Side-chain edits in a nanobody designed against a cupin domain

The starting design was a 126-residue nanobody (VHH), modelled against the sequence below, which may be a single domain of an (S)-ureidoglycine aminohydrolase cupin domain-containing protein. All structures and outcomes described here were predicted by computation, and none was measured.

Target: MNNTTALTSAADADERWEPFVHEGVQVGEVHWLSQEIRDSGPVVSGLWRISAEAGAQLPYAVAGTEMFQVLEGEAVLEQVDGTSIKLVPGVIISLPDGYTATWRTSSDFKKFFVVA

Starting design: QVQLQESGGGLVQAGGSLRLSCAASERILDYLPMGWFRQGPGKEREFAAAISASNGRTYYADSVKGRFTISRDNDKNTVYLQMNSLKPDDTAVYYCAASQDSYWILLLYKEEGFYWGQGTQVTVSS

Predicted complex (target, then binder):
């Protein structure tokens, strides 16, 4: 079944976005591209978006290795050691399993992500 | 506050069928994955079945594949578990669960991060 049609965001419409929930709280919306269980563990990918208001300050924790590219907007990852990573369109970042930080977005934000 | 209420448990003979229902107190089926776990006598609670909110994909433990079917009715805010060809080893308390996280696949192995129902007893007699 999955092998007959490629998934794409090219026809992105509001009905393809769903609430994204973490610890019982909606934190933005997700447009899933894939969710698979492999011998090495789960692999998920998609688009995530959040408004400036909703993303103003979030605890950010990654379960699995996350790689993402910023598509729209700007955000900052404030790390526990006091340093910050600025996220602007085009930036690609890899976050290791167990990574934690404080996420702050200053604008409506969208990224493409893979978690494995 | 999410509350889950199971129903449909009972006594059934081996080879029989039973359908469990899980009604949610809020419209969580639109965006939270749901599933069923079970705990047999003297055993740890184990995963039985799950259904993804995003694409409706279903997942089953090997011990129930081909015999159990999970489904949902979003209009009734209810998830079902159809259990066919029941065996005495299926005797357990069955728990409905809803994931607290959209990355539910990551939580299948831990049981952490789920809202739980109170459970319903299924007893399969030989």
């Amino acid at each position: 079944m999955n092998n007959t049609t490629a998934l794409t965001s090219a026809a992105d419409a509001d009905e393809r976005w769903e609430p994204f929930v973490h610890e019982g709280v909606q934190v933005g919306e997700v447009h899933w591209l894939s969710q698979e269980i492999r011998d090495s563990g789960p692999v998920v990918s998609g688009l995530w978006r959040i408004s400036a208001e909703a993303g103003a300050q979030l605890p950010y924790a990654v379960a699995g290795t996350e790689m993402f590219q910023v598509l729209e907007g700007e955000a900052v990852l404030e790390q526990v050691d006091g340093t910050s990573i600025k996220l602007v369109p085009g930036v690609i970042i890899s976050l290791p399993d167990g990574y934690t930080a404080t996420w702050r977005t200053s604008s409506d934000f969208k990224k493409f992500f893979v978690v494995a | 506050q999410v509350q889950l209420q199971e129903s449909g448990g009972g006594l059934v003979q081996a080879g029989g069928s039973l359908r469990l229902s899980c009604a949610a107190s809020e419209r969580i089926l639109d965006y939270l994955p749901m599933g069923w776990f079970r705990q047999g006598p003297g055993k740890e609670r184990e995963f039985a079945a799950a259904i993804s909110a995003s694409n409706g994909r279903t997942y089953y433990a090997d011990s129930v594949k081909g015999r159990f079917t999970i489904s949902r009715d979003n209009d009734k805010n209810t998830v079902y578990l159809q259990m066919n060809s029941l065996k005495p080893d299926d005797t357990a308390v069955y728990y409905c669960a809803a994931s607290q996280d959209s990355y539910w696949i990551l939580l299948l192995y831990k049981e952490e991060g789920f809202y739980w129902g109170q459970g319903t007893q299924v007893t399969v007699s030989s």

Residues were numbered sequentially along each chain, without an antibody scheme. The binder engaged mainly through CDR3. Its Gln100, Asp101 and Ser102 lay along target residues Phe20 to Gly24, while Tyr103, Ile105, Leu106 and Leu108 covered a largely nonpolar surface. From CDR1, Tyr31 and Leu32 rested on target Val21; from CDR2, Arg57 reached target Asn2 and Tyr59 met Ile37. Each candidate was made from, and compared with, the best design so far, called the working design.

1. Arginine in place of Ser54, in CDR2, probably made no difference to binding. The serine had only grazed target Glu18, Trp32 and Gln35, whereas the arginine lay against Pro19 and formed a salt bridge with Glu29. New hydrogen bonds appeared nearby, but binder Arg57 came close to the like-charged target Arg16, and binder Asp101 lost its packing against His22. These changes may have cancelled, and the edit was not kept.

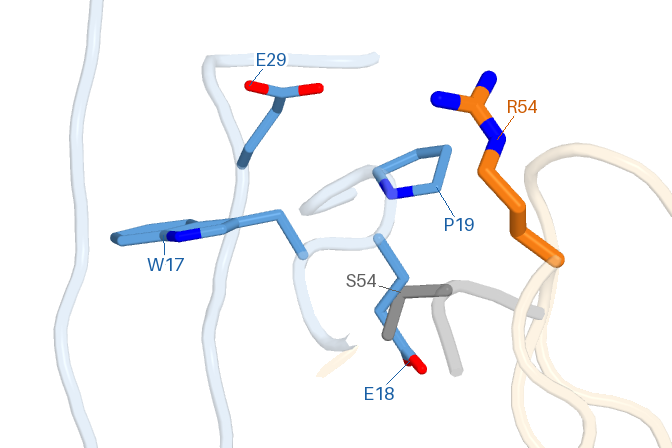
Arginine in place of Ser54 near target Glu18, Pro19 and Glu29, with the old binder laid onto the new pose (old side chain gray, new one orange, target residues blue). In every panel, a dashed line is a polar contact in that particular model; some don't hold up in repeat predictions, and the text doesn't count them.

2. The variant with asparagine in place of Ser102 was predicted to lose affinity. This CDR3 serine had packed against target Phe20 and held the Val21 backbone through both its own backbone and its hydroxyl. The variant could not be placed reliably, but a longer amide plausibly fitted poorly so close to the target strand.

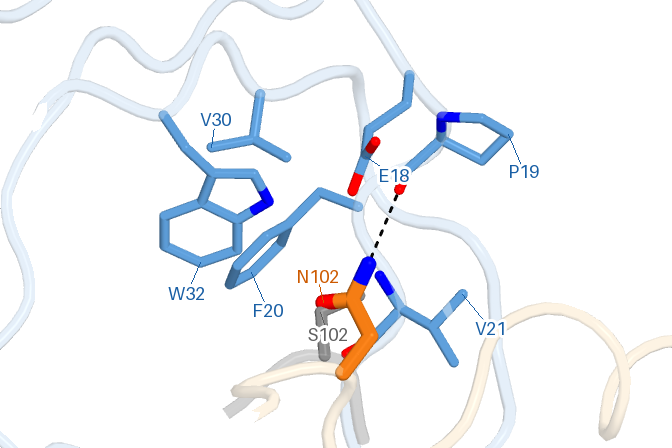
Asparagine in place of Ser102, with target Pro19, Phe20, Val21 and Trp32.

3. The computed effect of tyrosine in place of Ser102 was a reduction in binding, with no dependable pose. Tyrosine carries its hydroxyl at the far end of a bulky ring, and so was unlikely to reproduce the serine's short hydrogen bond to target Val21.

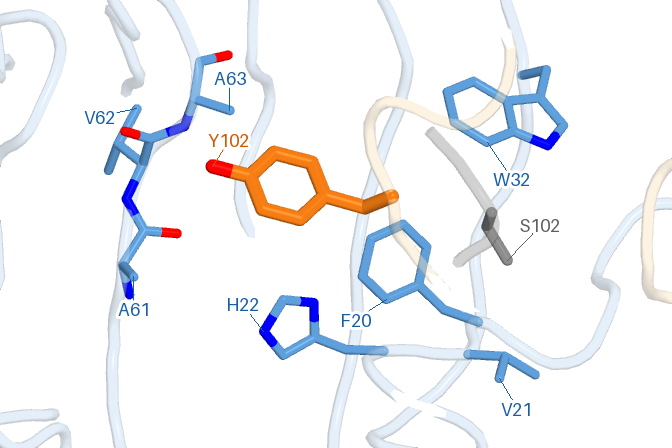
Tyrosine in place of Ser102, laid onto the earlier design's pose, with target Phe20, Val21, His22 and Trp32.

4. For serine in place of Asp101 and phenylalanine in place of Tyr103, the prediction was impaired binding. The aspartate had hydrogen-bonded to target His22, and the tyrosine had nestled among Phe20, Trp32, Val44 and Phe113. The pose became uncertain, and loss of either the carboxylate or the ring hydroxyl could have been responsible.

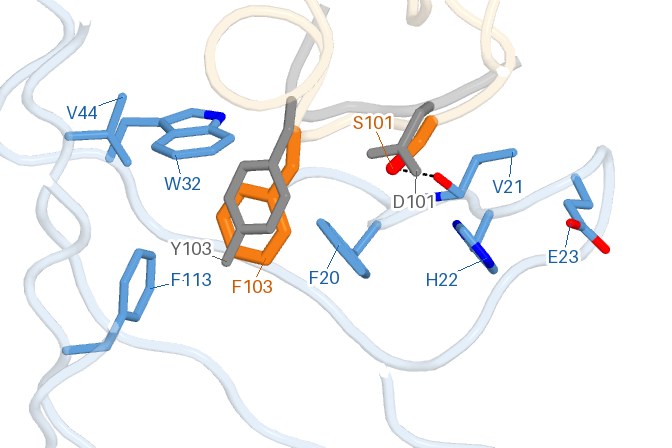
Serine in place of Asp101 and phenylalanine in place of Tyr103, with target Phe20, His22, Trp32 and Phe113.

5. With glutamate in place of Ser102, the modelled interaction was undermined, and no reliable arrangement emerged. Glutamate is longer than serine and, when charged, cannot donate a hydrogen bond, so it was presumably ill suited to the site beside target Phe20 and Val21.

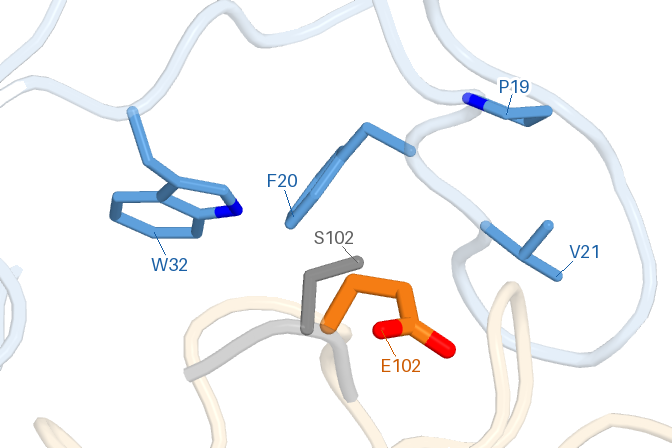
Glutamate in place of Ser102, with target Pro19, Phe20, Val21 and Trp32.

6. The variant with isoleucine in place of Ser102 and serine in place of Tyr115 was expected to bind more weakly than the working design. Its placement was unresolved. Binder Tyr115, also in CDR3, had merely brushed target Gly24, making the branched, nonpolar replacement of Ser102 the likelier cause, although the edits were not separated.

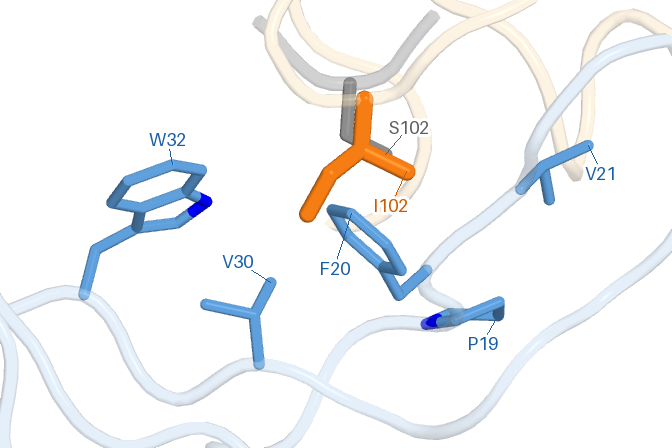
Isoleucine in place of Ser102, with target Phe20, Val21, Val30 and Trp32.

7. Glutamate in place of Leu32 and tyrosine in place of Trp104 probably impaired binding. The leucine had rested on target Val21, while the tryptophan had made only slight contact with Gln35. A charge beside the valine, or an altered CDR3 shape, might explain the result, but there was no trustworthy pose to distinguish them.

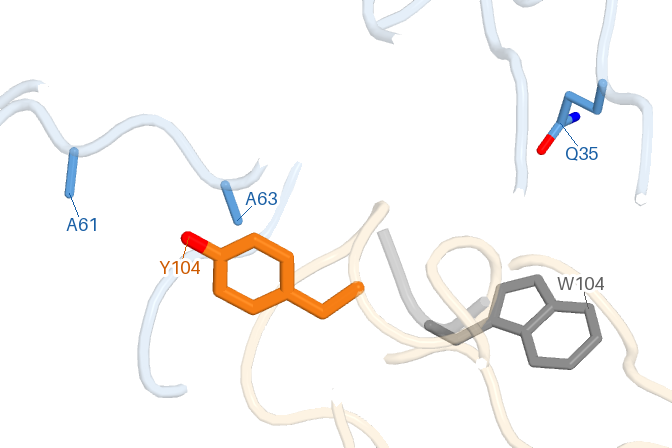
Tyrosine in place of Trp104, with target Gln35, Ala61 and Ala63.

8. The variant with threonine in place of Ile105 and phenylalanine in place of Leu106 was predicted to keep its affinity. The isoleucine had packed against target Gln35, Ile37 and Pro42, but threonine only skimmed Ile37. The phenylalanine lost the leucine's contact with Pro42 and found no stable substitute. These losses did not explain the neutral result, and neither edit was kept.

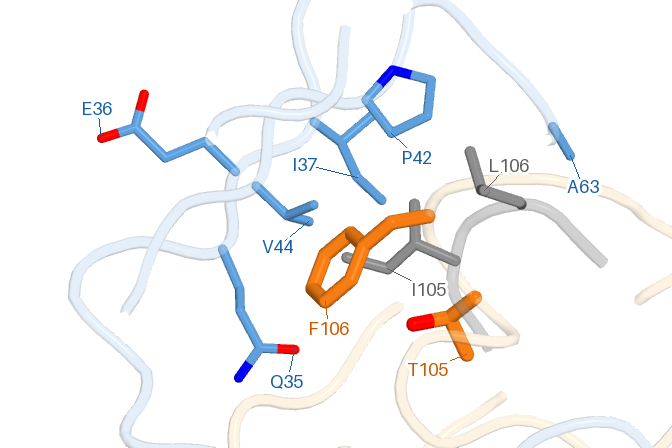
Threonine in place of Ile105 and phenylalanine in place of Leu106, with target Gln35, Ile37 and Pro42.

9. The computed effect of histidine in place of Arg57 was neutral. The hydrogen bond to target Asn2 gave way to a glancing contact with Met1, and binder Ser102 gained a hydrogen bond to the target's Pro19 backbone. The link to the target's N-terminus thus seemed dispensable. The working design stayed unchanged.

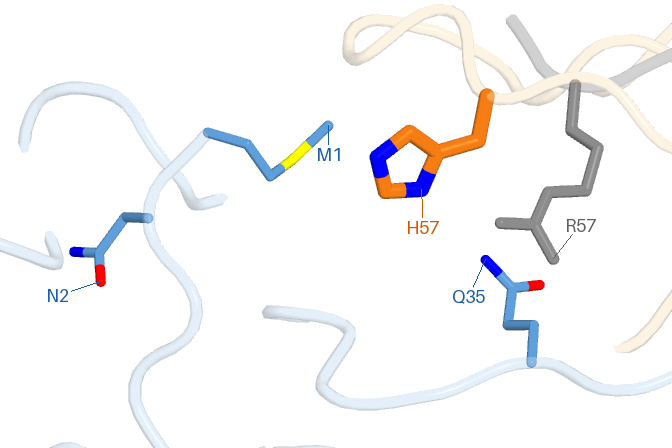
Histidine in place of Arg57, with target Met1, Asn2 and Gln35.

10. For glutamate in place of Asp101, leucine in place of Ile105 and arginine in place of Lys110, the prediction was improved binding. The longer Glu101 preserved the contacts with target His22 and added a hydrogen bond to the Glu23 backbone. Leu105 kept target Gln35 and Ile37 and exchanged Pro42 for Val44. Where the CDR3 lysine had made no lasting contact, Arg110 lay against target Ala63 and formed a salt bridge with Asp97. No edit could be credited alone, and all three entered the working design.

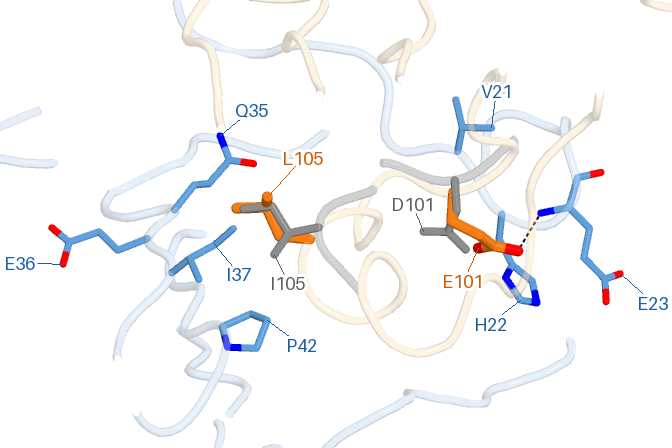
Glutamate in place of Asp101 and leucine in place of Ile105, with target His22, Glu23, Gln35 and Ile37.

11. With aspartate in place of Ser102 and isoleucine in place of Arg110, the modelled interaction was severely undermined. No pose was dependable, but the edits removed both the hydroxyl that had bonded to target Val21 and the charge that had paired with Asp97. Either loss could have contributed.

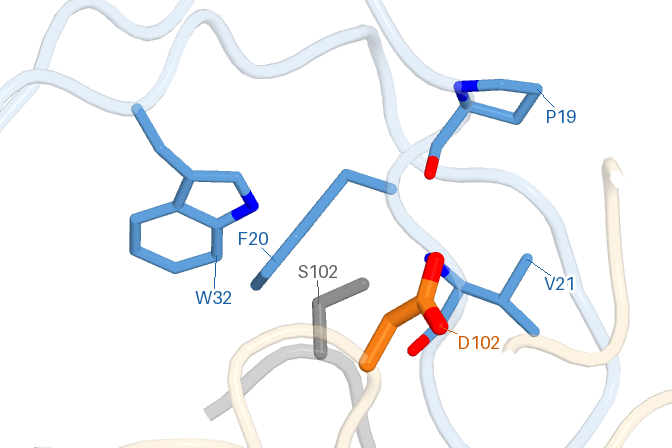
Aspartate in place of Ser102, with target Pro19, Phe20, Val21 and Trp32.

12. The variant with asparagine in place of Ser54, threonine in place of Tyr103 and tryptophan in place of Leu106 was expected to bind more weakly. Position 54 still only grazed target Glu18. Thr103 retained target Phe20 and Trp32 but no longer reached Val44, Phe113 or Val115. Trp106 gave up the leucine's packing against Pro42, Val44 and Val115, and binder Tyr109 lost target Ile37. Thinner coverage of this nonpolar surface was the likely cause.

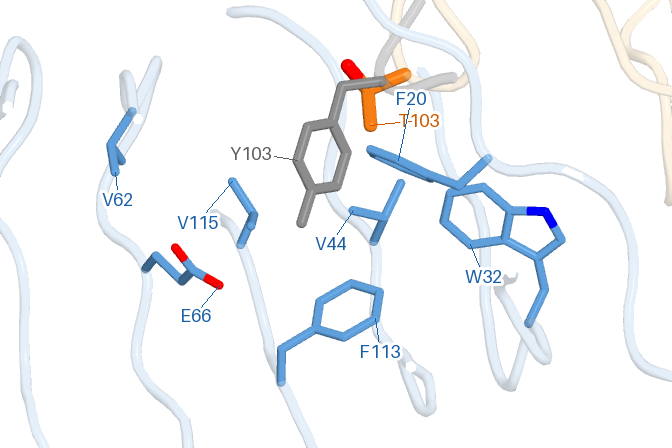
Threonine in place of Tyr103, with target Phe20, Trp32, Val44, Phe113 and Val115.

13. Leucine in place of Glu101 probably impaired binding greatly, and the variant could not be positioned with confidence. A leucine side chain cannot form the glutamate's hydrogen bonds to target His22 and the Glu23 backbone, which suggested that this loop needed a polar partner.

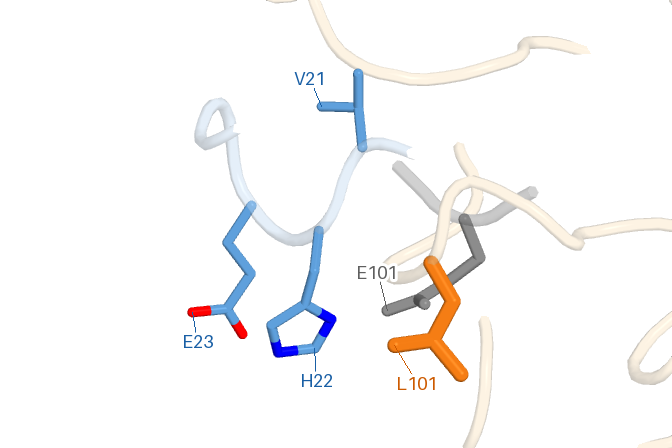
Leucine in place of Glu101, with target Val21, His22 and Glu23.

14. The variant with lysine in place of Arg57 was predicted to gain affinity. In the working design, the arginine had hydrogen-bonded to the backbone of target Gln35. Lysine kept this bond and added a salt bridge with Glu36, perhaps because its compact charged tip fitted there more easily. Binder Leu105 also gained contact with Glu36, and Gln100 shifted its packing from target Glu23 to Gly24. The edit was carried forward.

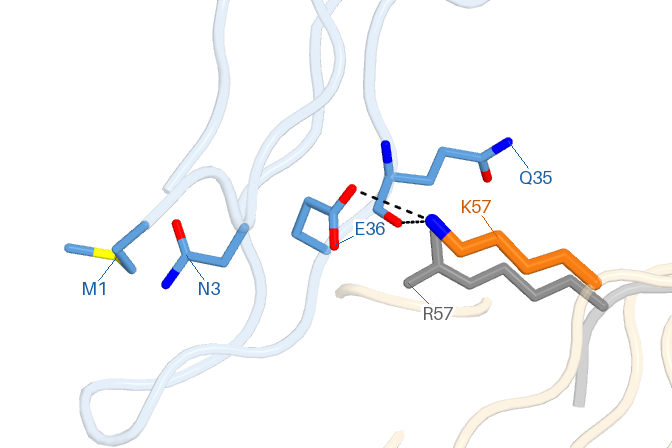
Lysine in place of Arg57, with target Gln35 and Glu36.

15. The computed effect of valine in place of Ser102 and phenylalanine in place of Tyr103 was a large reduction in binding, with no reliable pose. The serine had by then bonded to the backbones of target Pro19 and Val21, which a valine side chain cannot do. Phenylalanine retained a ring for the patch around target Trp32 and Phe113, and its share of the loss was unknown.

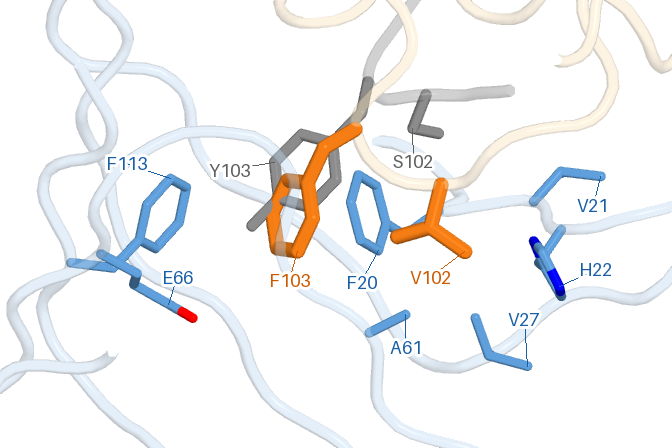
Valine in place of Ser102 and phenylalanine in place of Tyr103, with target Phe20, Val21, Glu66 and Phe113.

16. For arginine in place of Ser54 and glutamate in place of Gln100, the prediction was improved binding. The serine's hydrogen bond to target Glu18 became a salt bridge with added packing. Glu100 lost the glutamine's backbone hydrogen bonds to target Glu23 and Gly24, and only brushed Val21 and Gly24. The contacts pointed to Arg54, but that edit alone had been neutral in candidate 1, in a different background and with a different partner, so the credit remained uncertain. Both edits were kept.

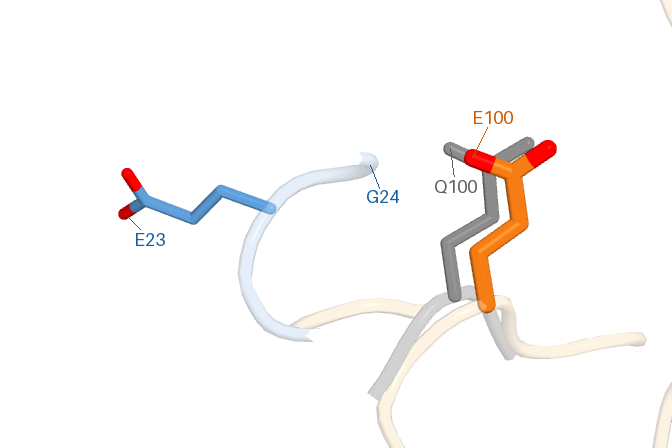
Glutamate in place of Gln100, with target Glu23 and Gly24.

17. With isoleucine in place of Tyr103 and valine in place of Leu105, the modelled interaction was strongly undermined, and the pose was left in doubt. The tyrosine had spanned target Phe20, Trp32, Val44, Val62 and Phe113, and the leucine had covered Gln35 to Ile37 and Val44. Two smaller, β-branched side chains probably could not fill that space.

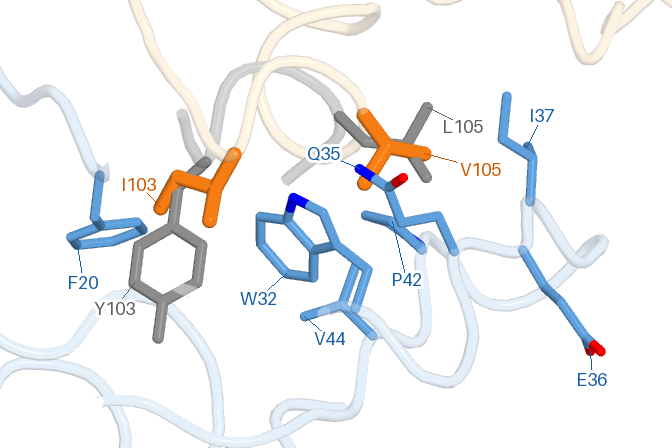
Isoleucine in place of Tyr103 and valine in place of Leu105, with target Phe20, Trp32, Ile37 and Val44.

Candidate 16 was the best overall, differing from the start by Arg54, Lys57, Glu100, Glu101, Leu105 and Arg110. It was predicted to bind far better than the starting design, with moderate confidence in its interface.

Final design: QVQLQESGGGLVQAGGSLRLSCAASERILDYLPMGWFRQGPGKEREFAAAISARNGKTYYADSVKGRFTISRDNDKNTVYLQMNSLKPDDTAVYYCAASEESYWLLLLYREEGFYWGQGTQVTVSS

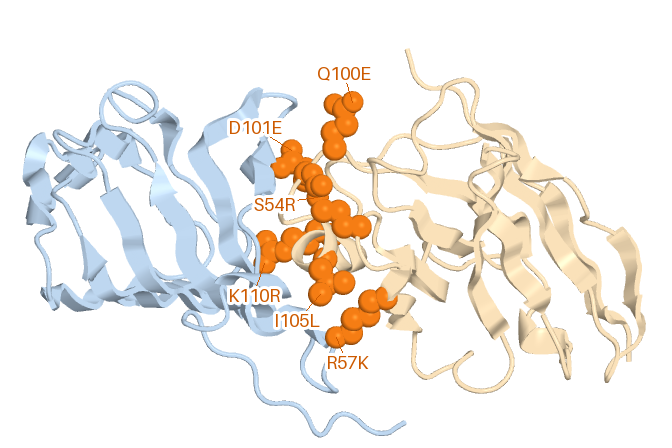
The final complex, with the target pale blue, the binder pale orange and side chains differing from the start as orange spheres.

Overall, the predictions favored a CDR3 that paired with the target strand at Val21 and filled the adjacent nonpolar surface. At binder position 102 they favored the small hydroxyl side chain of serine, since every replacement, alone or combined, fared worse. Position 101 suited a carboxylate facing target His22, with leucine strongly disfavored. Tyrosine at 103 covered target Phe20, Trp32 and Phe113, and every candidate replacing it fared worse, although each carried other edits. Leucines at 105 and 106 covered target Ile37, Pro42 and Val44, though one pair of replacements there had been tolerated.

Around this core, the favored designs placed positive charges opposite acidic target residues: Arg54 at Glu18, Lys57 at Glu36 and Arg110 at Asp97. Only the lysine's benefit was shown in isolation, and one like-charge pair remained, between binder framework Asp62 and target Asp39. The predictions argued chiefly against enlarging position 102, making 101 nonpolar, or shrinking 103 and 105 together.